Biochemist: The site on this DUF1987 family protein, from a Sphingobacteriaceae bacterium, combines a basic loop, a hydrophobic patch and an acidic tail. How does one antibody Fv accommodate all three?

The target is: MENIFIKGTKRTPEISLKLNGFMSINGISIPEDATEFYRATMEWLDKYEKLDPENINLRINFVYINTTSTSMMLRILKKVFAVCSNKDNLKIVWTYETDDSDMFEQGKVLEKLVGHSFEFEQVDSLEDED

The starting heavy and light chains, each numbered sequentially, are: VH: QVQLQQWGAGLLKPSETLSLTCGVYGESKSARDWSWVRQPPGKRLEWIGEIENAETTYYHPSLKSRVTISLDMSKNQFSLNLTSVTAADTAVYFCARISVRMGGALYPWGQGTLVTVSS VL: DIQMTQSPSFVSASVGDRVTITCRASQGVSKLVAWYQQKPGKAPKLVIYAAKRLQSGVPSRFSGSGSGTEFTLTISSLQPEDFATYYCQHTLSNPSFGQGTKLEIK

Predicted starting complex, target first:
Amino acid sequence: MENIFIKGTKRTPEISLKLNGFMSINGISIPEDATEFYRATMEWLDKYEKLDPENINLRINFVYINTTSTSMMLRILKKVFAVCSNKDNLKIVWTYETDDSDMFEQGKVLEKLVGHSFEFEQVDSLEDED
Amino acid sequence: QVQLQQWGAGLLKPSETLSLTCGVYGESKSARDWSWVRQPPGKRLEWIGEIENAETTYYHPSLKSRVTISLDMSKNQFSLNLTSVTAADTAVYFCARISVRMGGALYPWGQGTLVTVSS
Amino acid sequence: DIQMTQSPSFVSASVGDRVTITCRASQGVSKLVAWYQQKPGKAPKLVIYAAKRLQSGVPSRFSGSGSGTEFTLTISSLQPEDFATYYCQHTLSNPSFGQGTKLEIK
Repeated sequence: MENIFIKGTKRTPEISLKLNGFMSINGISIPEDATEFYRATMEWLDKYEKLDPENINLRINFVYINTTSTSMMLRILKKVFAVCSNKDNLKIVWTYETDDSDMFEQGKVLEKLVGHSFEFEQVDSLEDED
Repeated sequence: QVQLQQWGAGLLKPSETLSLTCGVYGESKSARDWSWVRQPPGKRLEWIGEIENAETTYYHPSLKSRVTISLDMSKNQFSLNLTSVTAADTAVYFCARISVRMGGALYPWGQGTLVTVSS
Repeated sequence: DIQMTQSPSFVSASVGDRVTITCRASQGVSKLVAWYQQKPGKAPKLVIYAAKRLQSGVPSRFSGSGSGTEFTLTISSLQPEDFATYYCQHTLSNPSFGQGTKLEIK
């Protein structure tokens, strides 16, 4: 299995999943079919679990996320939690822009539902690759 | 820097098909997100549609049955076809790049093409 | 569909004046708003993106603010070259433009 990179659009985030455990999801998530968009990510994580990864660093930076994507993110975060064989080495960084209290609160809700502490980091700008 | 130049017929009769082409020039052939916008004389800018990631098209609902946007990657050109035109389709038509990095803002723009549909 | 309502429809102002243009989205669009300047016979020019970010080459007298449903474009000291029509646009999903504000110099 190989690293996966999904290029971001104005409707779907950039996703980078690396075998070394460094992972990121950045941008805007409003796909018409969130289950279908995130399927490749879920399938990759299923395969990655079989490698018994001990270290995962997942960084999440959403500018905007709709309800169906939020539901999918909960499933992804629970899967990442289950996949990481050493929970002490699981780092989830939830980023939010200055004055975006709604994004901060969404991260707090997801943290509670996953049952693992996130790091919360305030950021200042949109970061998309062209 | 990316530069956009447009061409196509500017005078049409009712029921004809509007056909415009936007050529992409400059350093970034990797851009995959392009839009068409029009402006009737003295009126607001109106989004027509876009092609996202060189794959998916989205159209304004009022135009969806008549509009096609396509991309020719080998020529670095994207096009607009609008069928069954009427006088209401008289406008300046602009192509533009969608900048994902800028949250979907349009930059740069083509020079614009006035399309007039005679009576 | 998300509608953008722009006010005022026109402004008559003098060189050196402070001008503020307001745009309201019918639904929350986060910070996903752009502002364009258009002069007669020309293509629109991007001024502000992501509600507050100044496009390269745009004078610092231009600024933007807002998030959610309310957005503003401000010109702190109007210059003769700022005489134009200004449009807001939300960029969330299928975008739409405001009706424009024509800025005229007295």

Structural biologist: Every structure and binding outcome here comes from computation, not measurement. Initially, the target's Lys10 and Arg11 face CDR-H2 and CDR-L3, its Ile28, Ile30, Val63 and Tyr64 meet light-chain leucines, and its tail lies near CDR-H3.

Biochemist: With aspartate in place of heavy-chain Glu50 in CDR-H2 and glutamate in place of light-chain Leu92 in CDR-L3, does the binder hold on any differently?

Structural biologist: Its predicted hold is far weaker, and the pose changes. Glu50 bridges to the target's Lys10 and Arg11, whereas the shorter aspartate makes no steady contact. Position 92 leaves the target's Ile30 and Tyr64 for Lys10 and Arg11. Either mutation could be responsible.

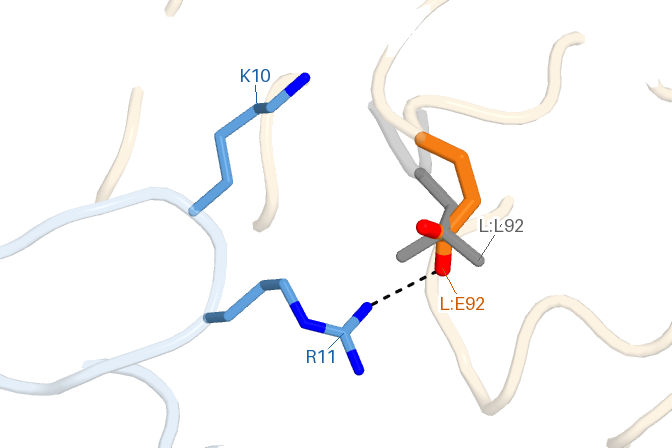
Glutamate in place of light-chain Leu92, with the old binder overlaid on the new pose: old side chain gray, new orange, and target Lys10 and Arg11 blue. The close-ups each come from a single predicted structure, whose polar contacts are dashed; some don't hold up in repeat predictions, and the text doesn't count them.

Biochemist: What happens with aspartate in place of heavy-chain Gly104 in CDR-H3 and glutamine in place of light-chain Asn94 in CDR-L3?

Structural biologist: Predicted binding drops sharply, and no reliable pose emerges. Gly104 grazes the target's Lys10, and Asn94 hydrogen-bonds to its Arg11. Both replacements are larger and might crowd that loop, but their effects can't be separated.

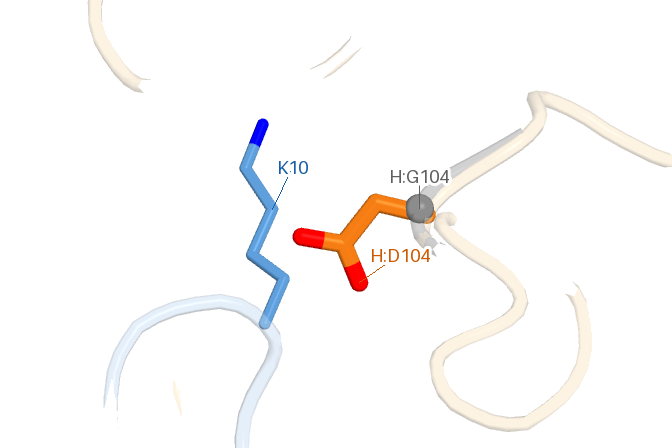
Aspartate in place of heavy-chain Gly104, overlaid on the earlier pose, with target Lys10.

Biochemist: Does aspartate in place of heavy-chain Ala31, in CDR-H1, favour or disfavour binding?

Structural biologist: It favours predicted binding, making this the best design so far. Neither residue steadily touches the target, though neighbouring heavy-chain Ser30 gains a backbone hydrogen bond to the target's Lys7. The benefit may be indirect.

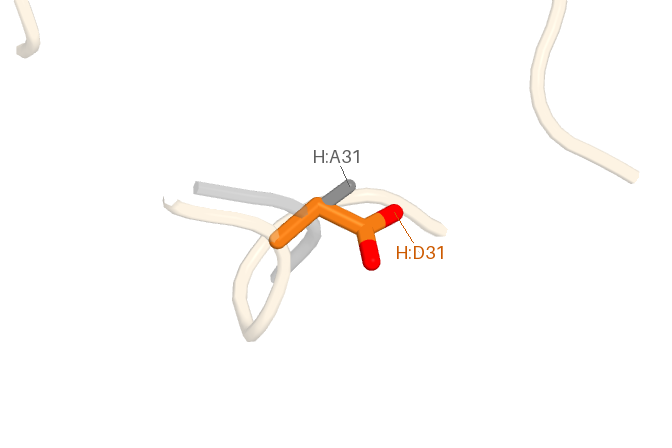
Aspartate in place of heavy-chain Ala31, with no target residue close enough to draw.

Biochemist: Does alanine in place of light-chain Leu32, in CDR-L1, improve complementarity?

Structural biologist: No, modelled binding is much worse, with no dependable pose. Leucine rests against the target's Ile28 and Val63, and a methyl group probably can't cover that hydrophobic surface.

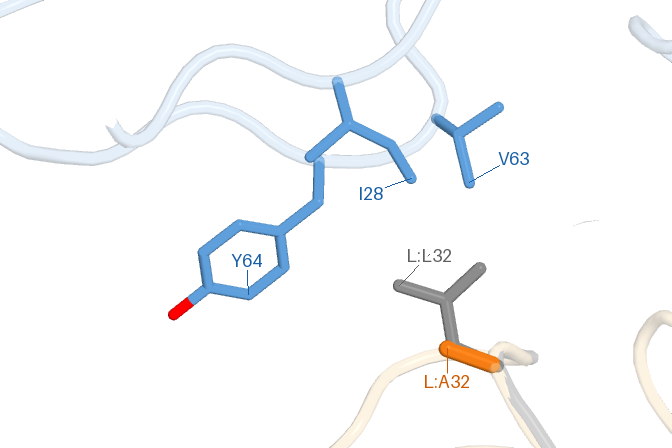
Alanine in place of light-chain Leu32, overlaid on the earlier pose, with target Ile28, Val63 and Tyr64.

Biochemist: How does phenylalanine in place of that same Leu32 fare against the best design so far?

Structural biologist: It is predicted to fare worse. The ring keeps the target's Ile28 and Val63 and adds Tyr64, while light-chain Leu92 gains contact with Ile30. But light-chain Lys31 loses its packing against the target's Val63 and Glu97, and heavy-chain Asn53 leaves Thr9. The extra bulk seems to disturb other contacts.

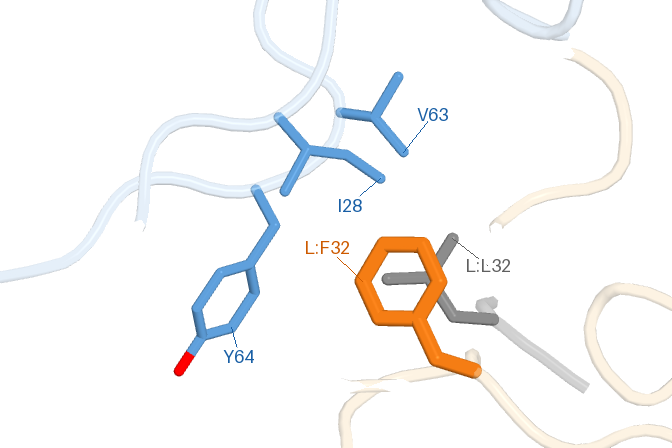
Phenylalanine in place of light-chain Leu32, with target Ile28, Val63 and Tyr64.

Biochemist: Does it cost anything to combine that phenylalanine with lysine in place of heavy-chain Arg101, in CDR-H3?

Structural biologist: Yes, computed binding falls. Arginine only brushes the target's Glu127 and Asp128, while lysine lies against Asp130. The phenylalanine variant's gains and losses recur, so the ring is the likelier cause.

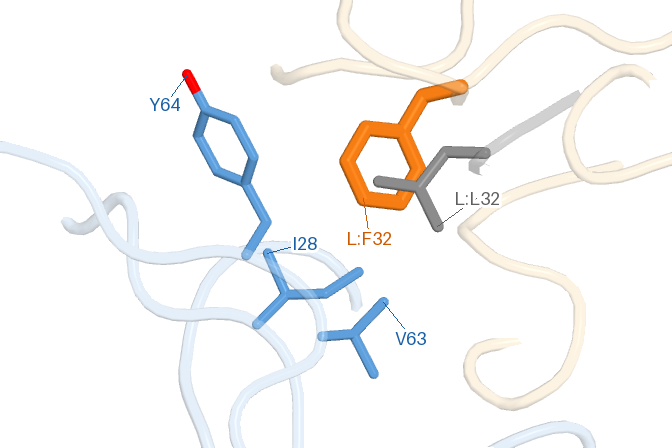
Phenylalanine in place of light-chain Leu32 in the double variant, with target Ile28, Val63 and Tyr64.

Biochemist: With lysine in place of both heavy-chain Arg101 and light-chain Ser30, in CDR-L1, does the hold change?

Structural biologist: Yes, it is predicted to hold better, and both mutations carry forward. Serine scarcely reaches the target's Val63 and Tyr64; the longer Lys30 lies along Tyr64 and salt-bridges to Asp100. Heavy-chain Lys101 makes a backbone-to-backbone hydrogen bond with the target's Glu127 and contacts Glu129, although light-chain Lys31 loses Val63. Both lysines suit their acidic surroundings, but neither can take sole credit.

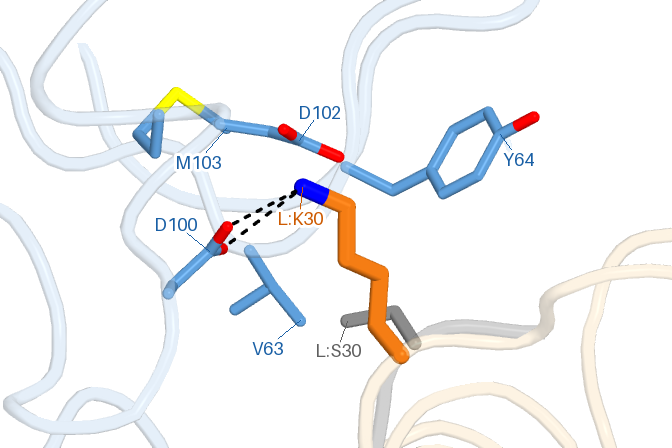
Lysine in place of light-chain Ser30, with target Val63, Tyr64, Asp100, Asp102 and Met103.

Biochemist: What happens to binding with asparagine in place of heavy-chain Gly104?

Structural biologist: It goes down in the prediction. Where glycine hardly touches the target's Lys10, asparagine presses against it and hydrogen-bonds to its backbone. Heavy-chain Glu50 and Ile98 also close in on that lysine. However, heavy-chain Asp31 ends up near the target's Glu129, and repulsion may offset the added contacts.

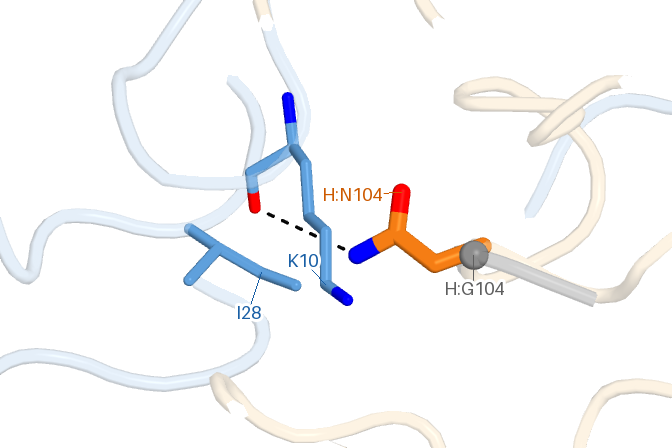
Asparagine in place of heavy-chain Gly104, with target Lys10 and Ile28.

Biochemist: Is binding favoured by serine in place of heavy-chain Arg32, in CDR-H1, plus tyrosine in place of light-chain Leu32?

Structural biologist: The model strongly disfavours it and finds no convincing pose. Arg32 only skims the target's Lys7, whereas Leu32 covers its Ile28 and Val63. Trouble from another ring would fit the phenylalanine result, but the serine may contribute.

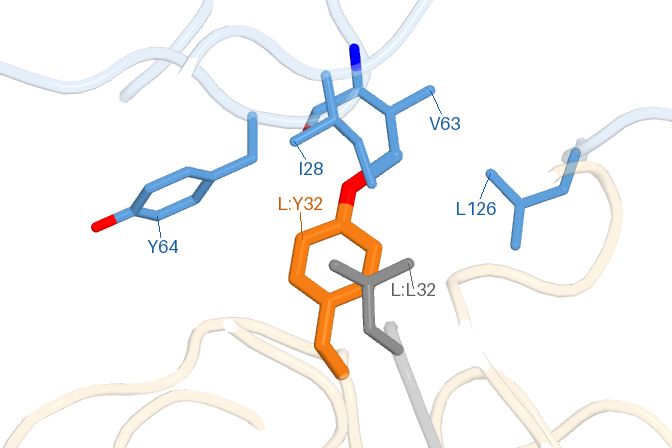
Tyrosine in place of light-chain Leu32, with target Ile28, Val63, Tyr64 and Leu126.

Biochemist: Does isoleucine in place of heavy-chain Tyr58, in CDR-H2, improve the fit?

Structural biologist: No, expected binding worsens. Both residues contact the target's Arg11. Light-chain Ser93 gains a hydrogen bond to that arginine, while heavy-chain Asn53 loses the target's Thr9. A flat aromatic ring may suit the guanidinium group better than a branched chain does.

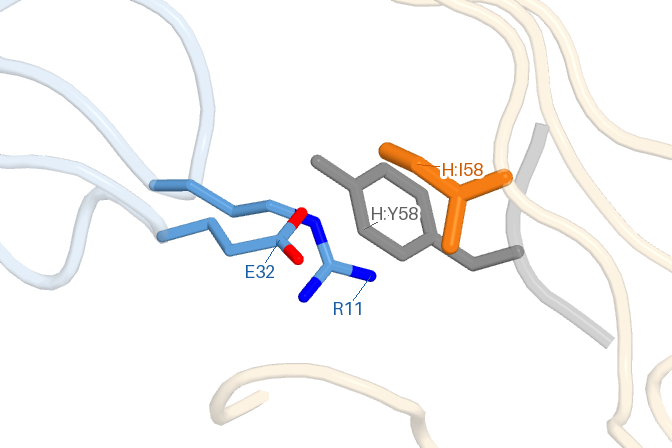
Isoleucine in place of heavy-chain Tyr58, with target Arg11 and Glu32.

Biochemist: How does a variant fare with glutamine in place of heavy-chain Tyr58 and alanine in place of heavy-chain Lys101?

Structural biologist: Far worse, by prediction. Glutamine still meets the target's Arg11, but alanine loses the backbone hydrogen bond with Glu127 and the contact with Glu129. Light-chain Ala50 also parts from the target's Leu126. Losing the ring, loosening the tail, or both could explain it.

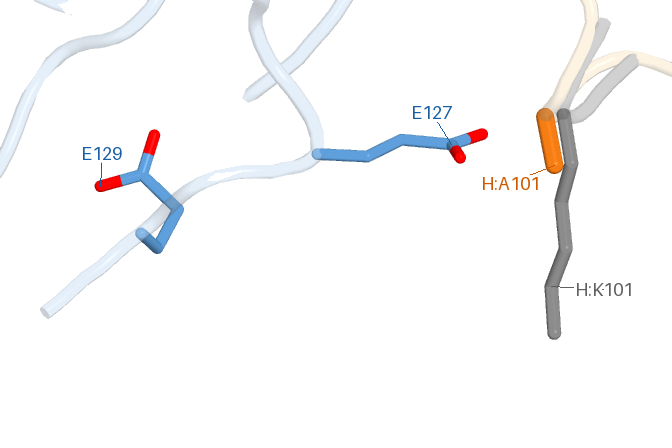
Alanine in place of heavy-chain Lys101, with target Glu127 and Glu129.

Biochemist: Does valine in place of heavy-chain Lys29, in CDR-H1, cost anything?

Structural biologist: No, it gains predicted binding and becomes the best design so far. Neither residue makes steady contact, so the effect looks indirect. Heavy-chain Arg32 and Asp33 gain salt bridges to the target's Glu129 and Lys7 respectively, and heavy-chain Glu52 hydrogen-bonds to Thr9. Meanwhile, heavy-chain Asn53 leaves Thr9, and heavy-chain Arg97 and light-chain Arg53 lose bridges to the target's Glu129 and Asp128. The contacts alone don't explain why this exchange helps.

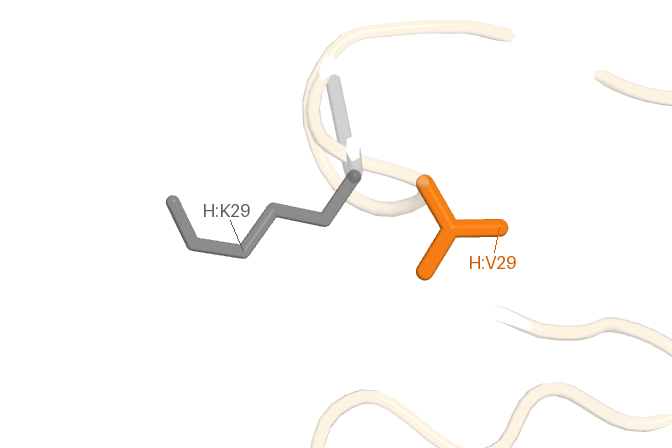
Valine in place of heavy-chain Lys29, with no target residue close enough to draw.

Biochemist: With tyrosine in place of heavy-chain Glu50 and aspartate in place of heavy-chain Tyr58, does it hold on differently?

Structural biologist: Yes, the modelled hold is much weaker, without a trustworthy pose. The variant removes both the carboxylate bridging the target's Lys10 and Arg11 and the ring beside Arg11. An acid at another position apparently doesn't compensate.

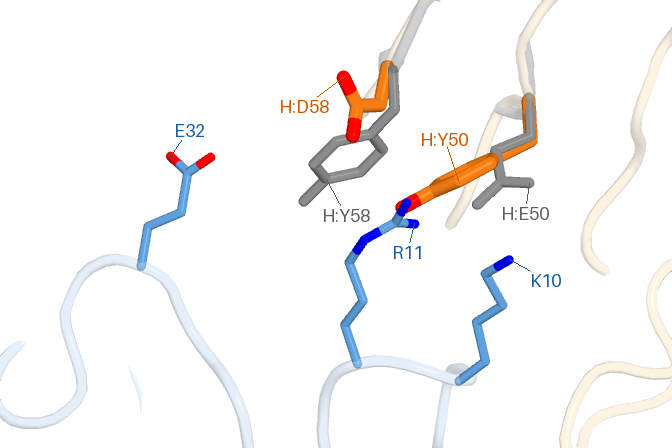
Tyrosine in place of heavy-chain Glu50 and aspartate in place of heavy-chain Tyr58, overlaid on the earlier pose, with target Lys10, Arg11 and Glu32.

Biochemist: What happens with glycine in place of light-chain Ser93 and aspartate in place of light-chain Asn94, both in CDR-L3?

Structural biologist: Predicted binding goes up, and both mutations are kept. Glycine preserves serine's backbone hydrogen bonds to the target's Lys10 and Arg11. Aspartate turns asparagine's hydrogen bond with Arg11 into a salt bridge. Adding charge without adding length plausibly helps, though neither mutation appears alone.

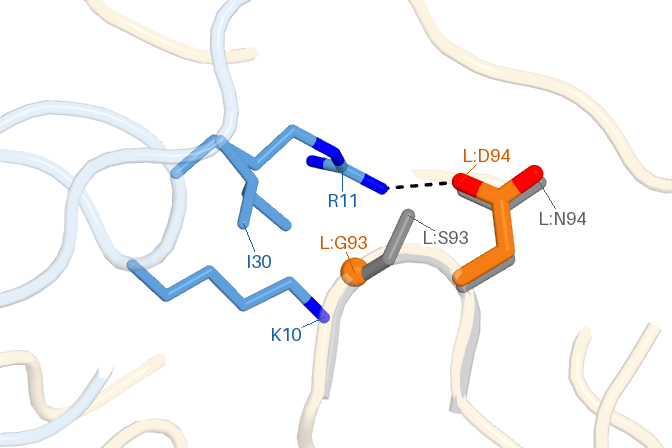
Glycine in place of light-chain Ser93 and aspartate in place of light-chain Asn94, with target Lys10, Arg11 and Ile30.

Biochemist: Does tyrosine in place of light-chain Arg53, in CDR-L2, favour or disfavour binding?

Structural biologist: It disfavours computed binding. Arginine salt-bridges to the target's Asp124 and hydrogen-bonds to the Leu126 backbone, while tyrosine only grazes that stretch. Heavy-chain Arg97 and Met102 also lose contacts with the target's Asp128, Glu129 and Asp130, suggesting that the arginine helps secure the whole tail.

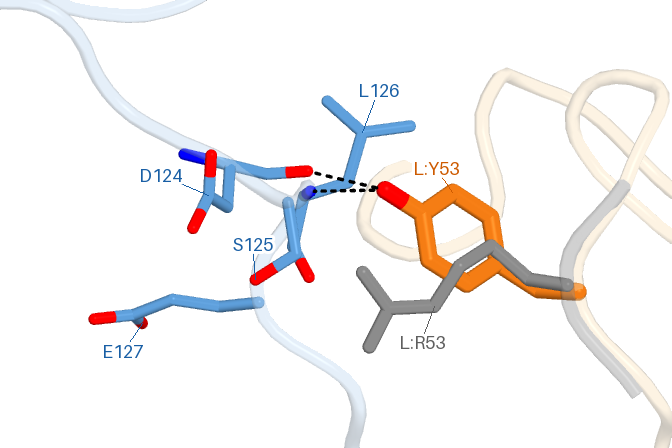
Tyrosine in place of light-chain Arg53, with target Asp124, Ser125, Leu126 and Glu127.

Biochemist: Which design is best overall?

Structural biologist: The one carrying heavy-chain Val29, Asp31 and Lys101 with light-chain Lys30, Gly93 and Asp94. Its predicted binding is far better than the starting design's, and its interface is modelled confidently.

Its sequences are: VH: QVQLQQWGAGLLKPSETLSLTCGVYGESVSDRDWSWVRQPPGKRLEWIGEIENAETTYYHPSLKSRVTISLDMSKNQFSLNLTSVTAADTAVYFCARISVKMGGALYPWGQGTLVTVSS VL: DIQMTQSPSFVSASVGDRVTITCRASQGVKKLVAWYQQKPGKAPKLVIYAAKRLQSGVPSRFSGSGSGTEFTLTISSLQPEDFATYYCQHTLGDPSFGQGTKLEIK

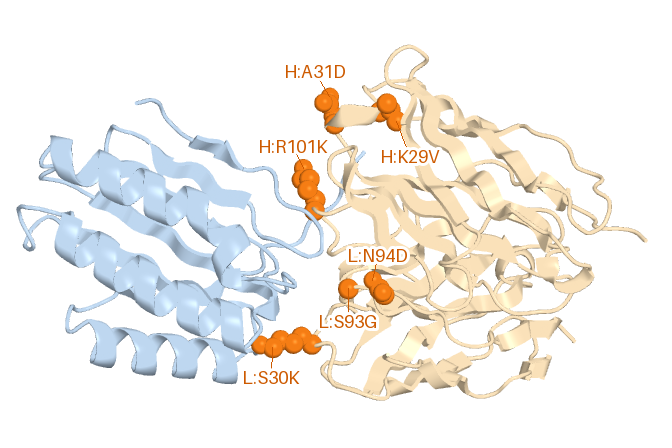
The final complex, with the target pale blue, the binder pale orange and side chains that differ from the start as orange spheres.

Biochemist: So what does this target want from a binder?

Structural biologist: Around the target's Lys10 and Arg11, the predictions favour acids at heavy-chain Glu50 and Glu52 and light-chain Asp94, an aromatic ring at heavy-chain Tyr58, and backbone hydrogen bonds from light-chain Gly93. On the hydrophobic patch they favour a medium-sized aliphatic side chain at light-chain Leu32, with light-chain Leu92 alongside.

For the target's Glu97, Asp100 and acidic tail, they favour long basic side chains: light-chain Lys30, Lys31 and Arg53, and heavy-chain Arg32, Arg97 and Lys101. Heavy-chain Val29 and Asp31 seem to help indirectly.

They argue against shrinking light-chain Leu32 or making it aromatic, enlarging heavy-chain Gly104, and giving up heavy-chain Tyr58 or light-chain Arg53. Replacing heavy-chain Glu50 also looks risky, though that evidence comes only from paired mutations.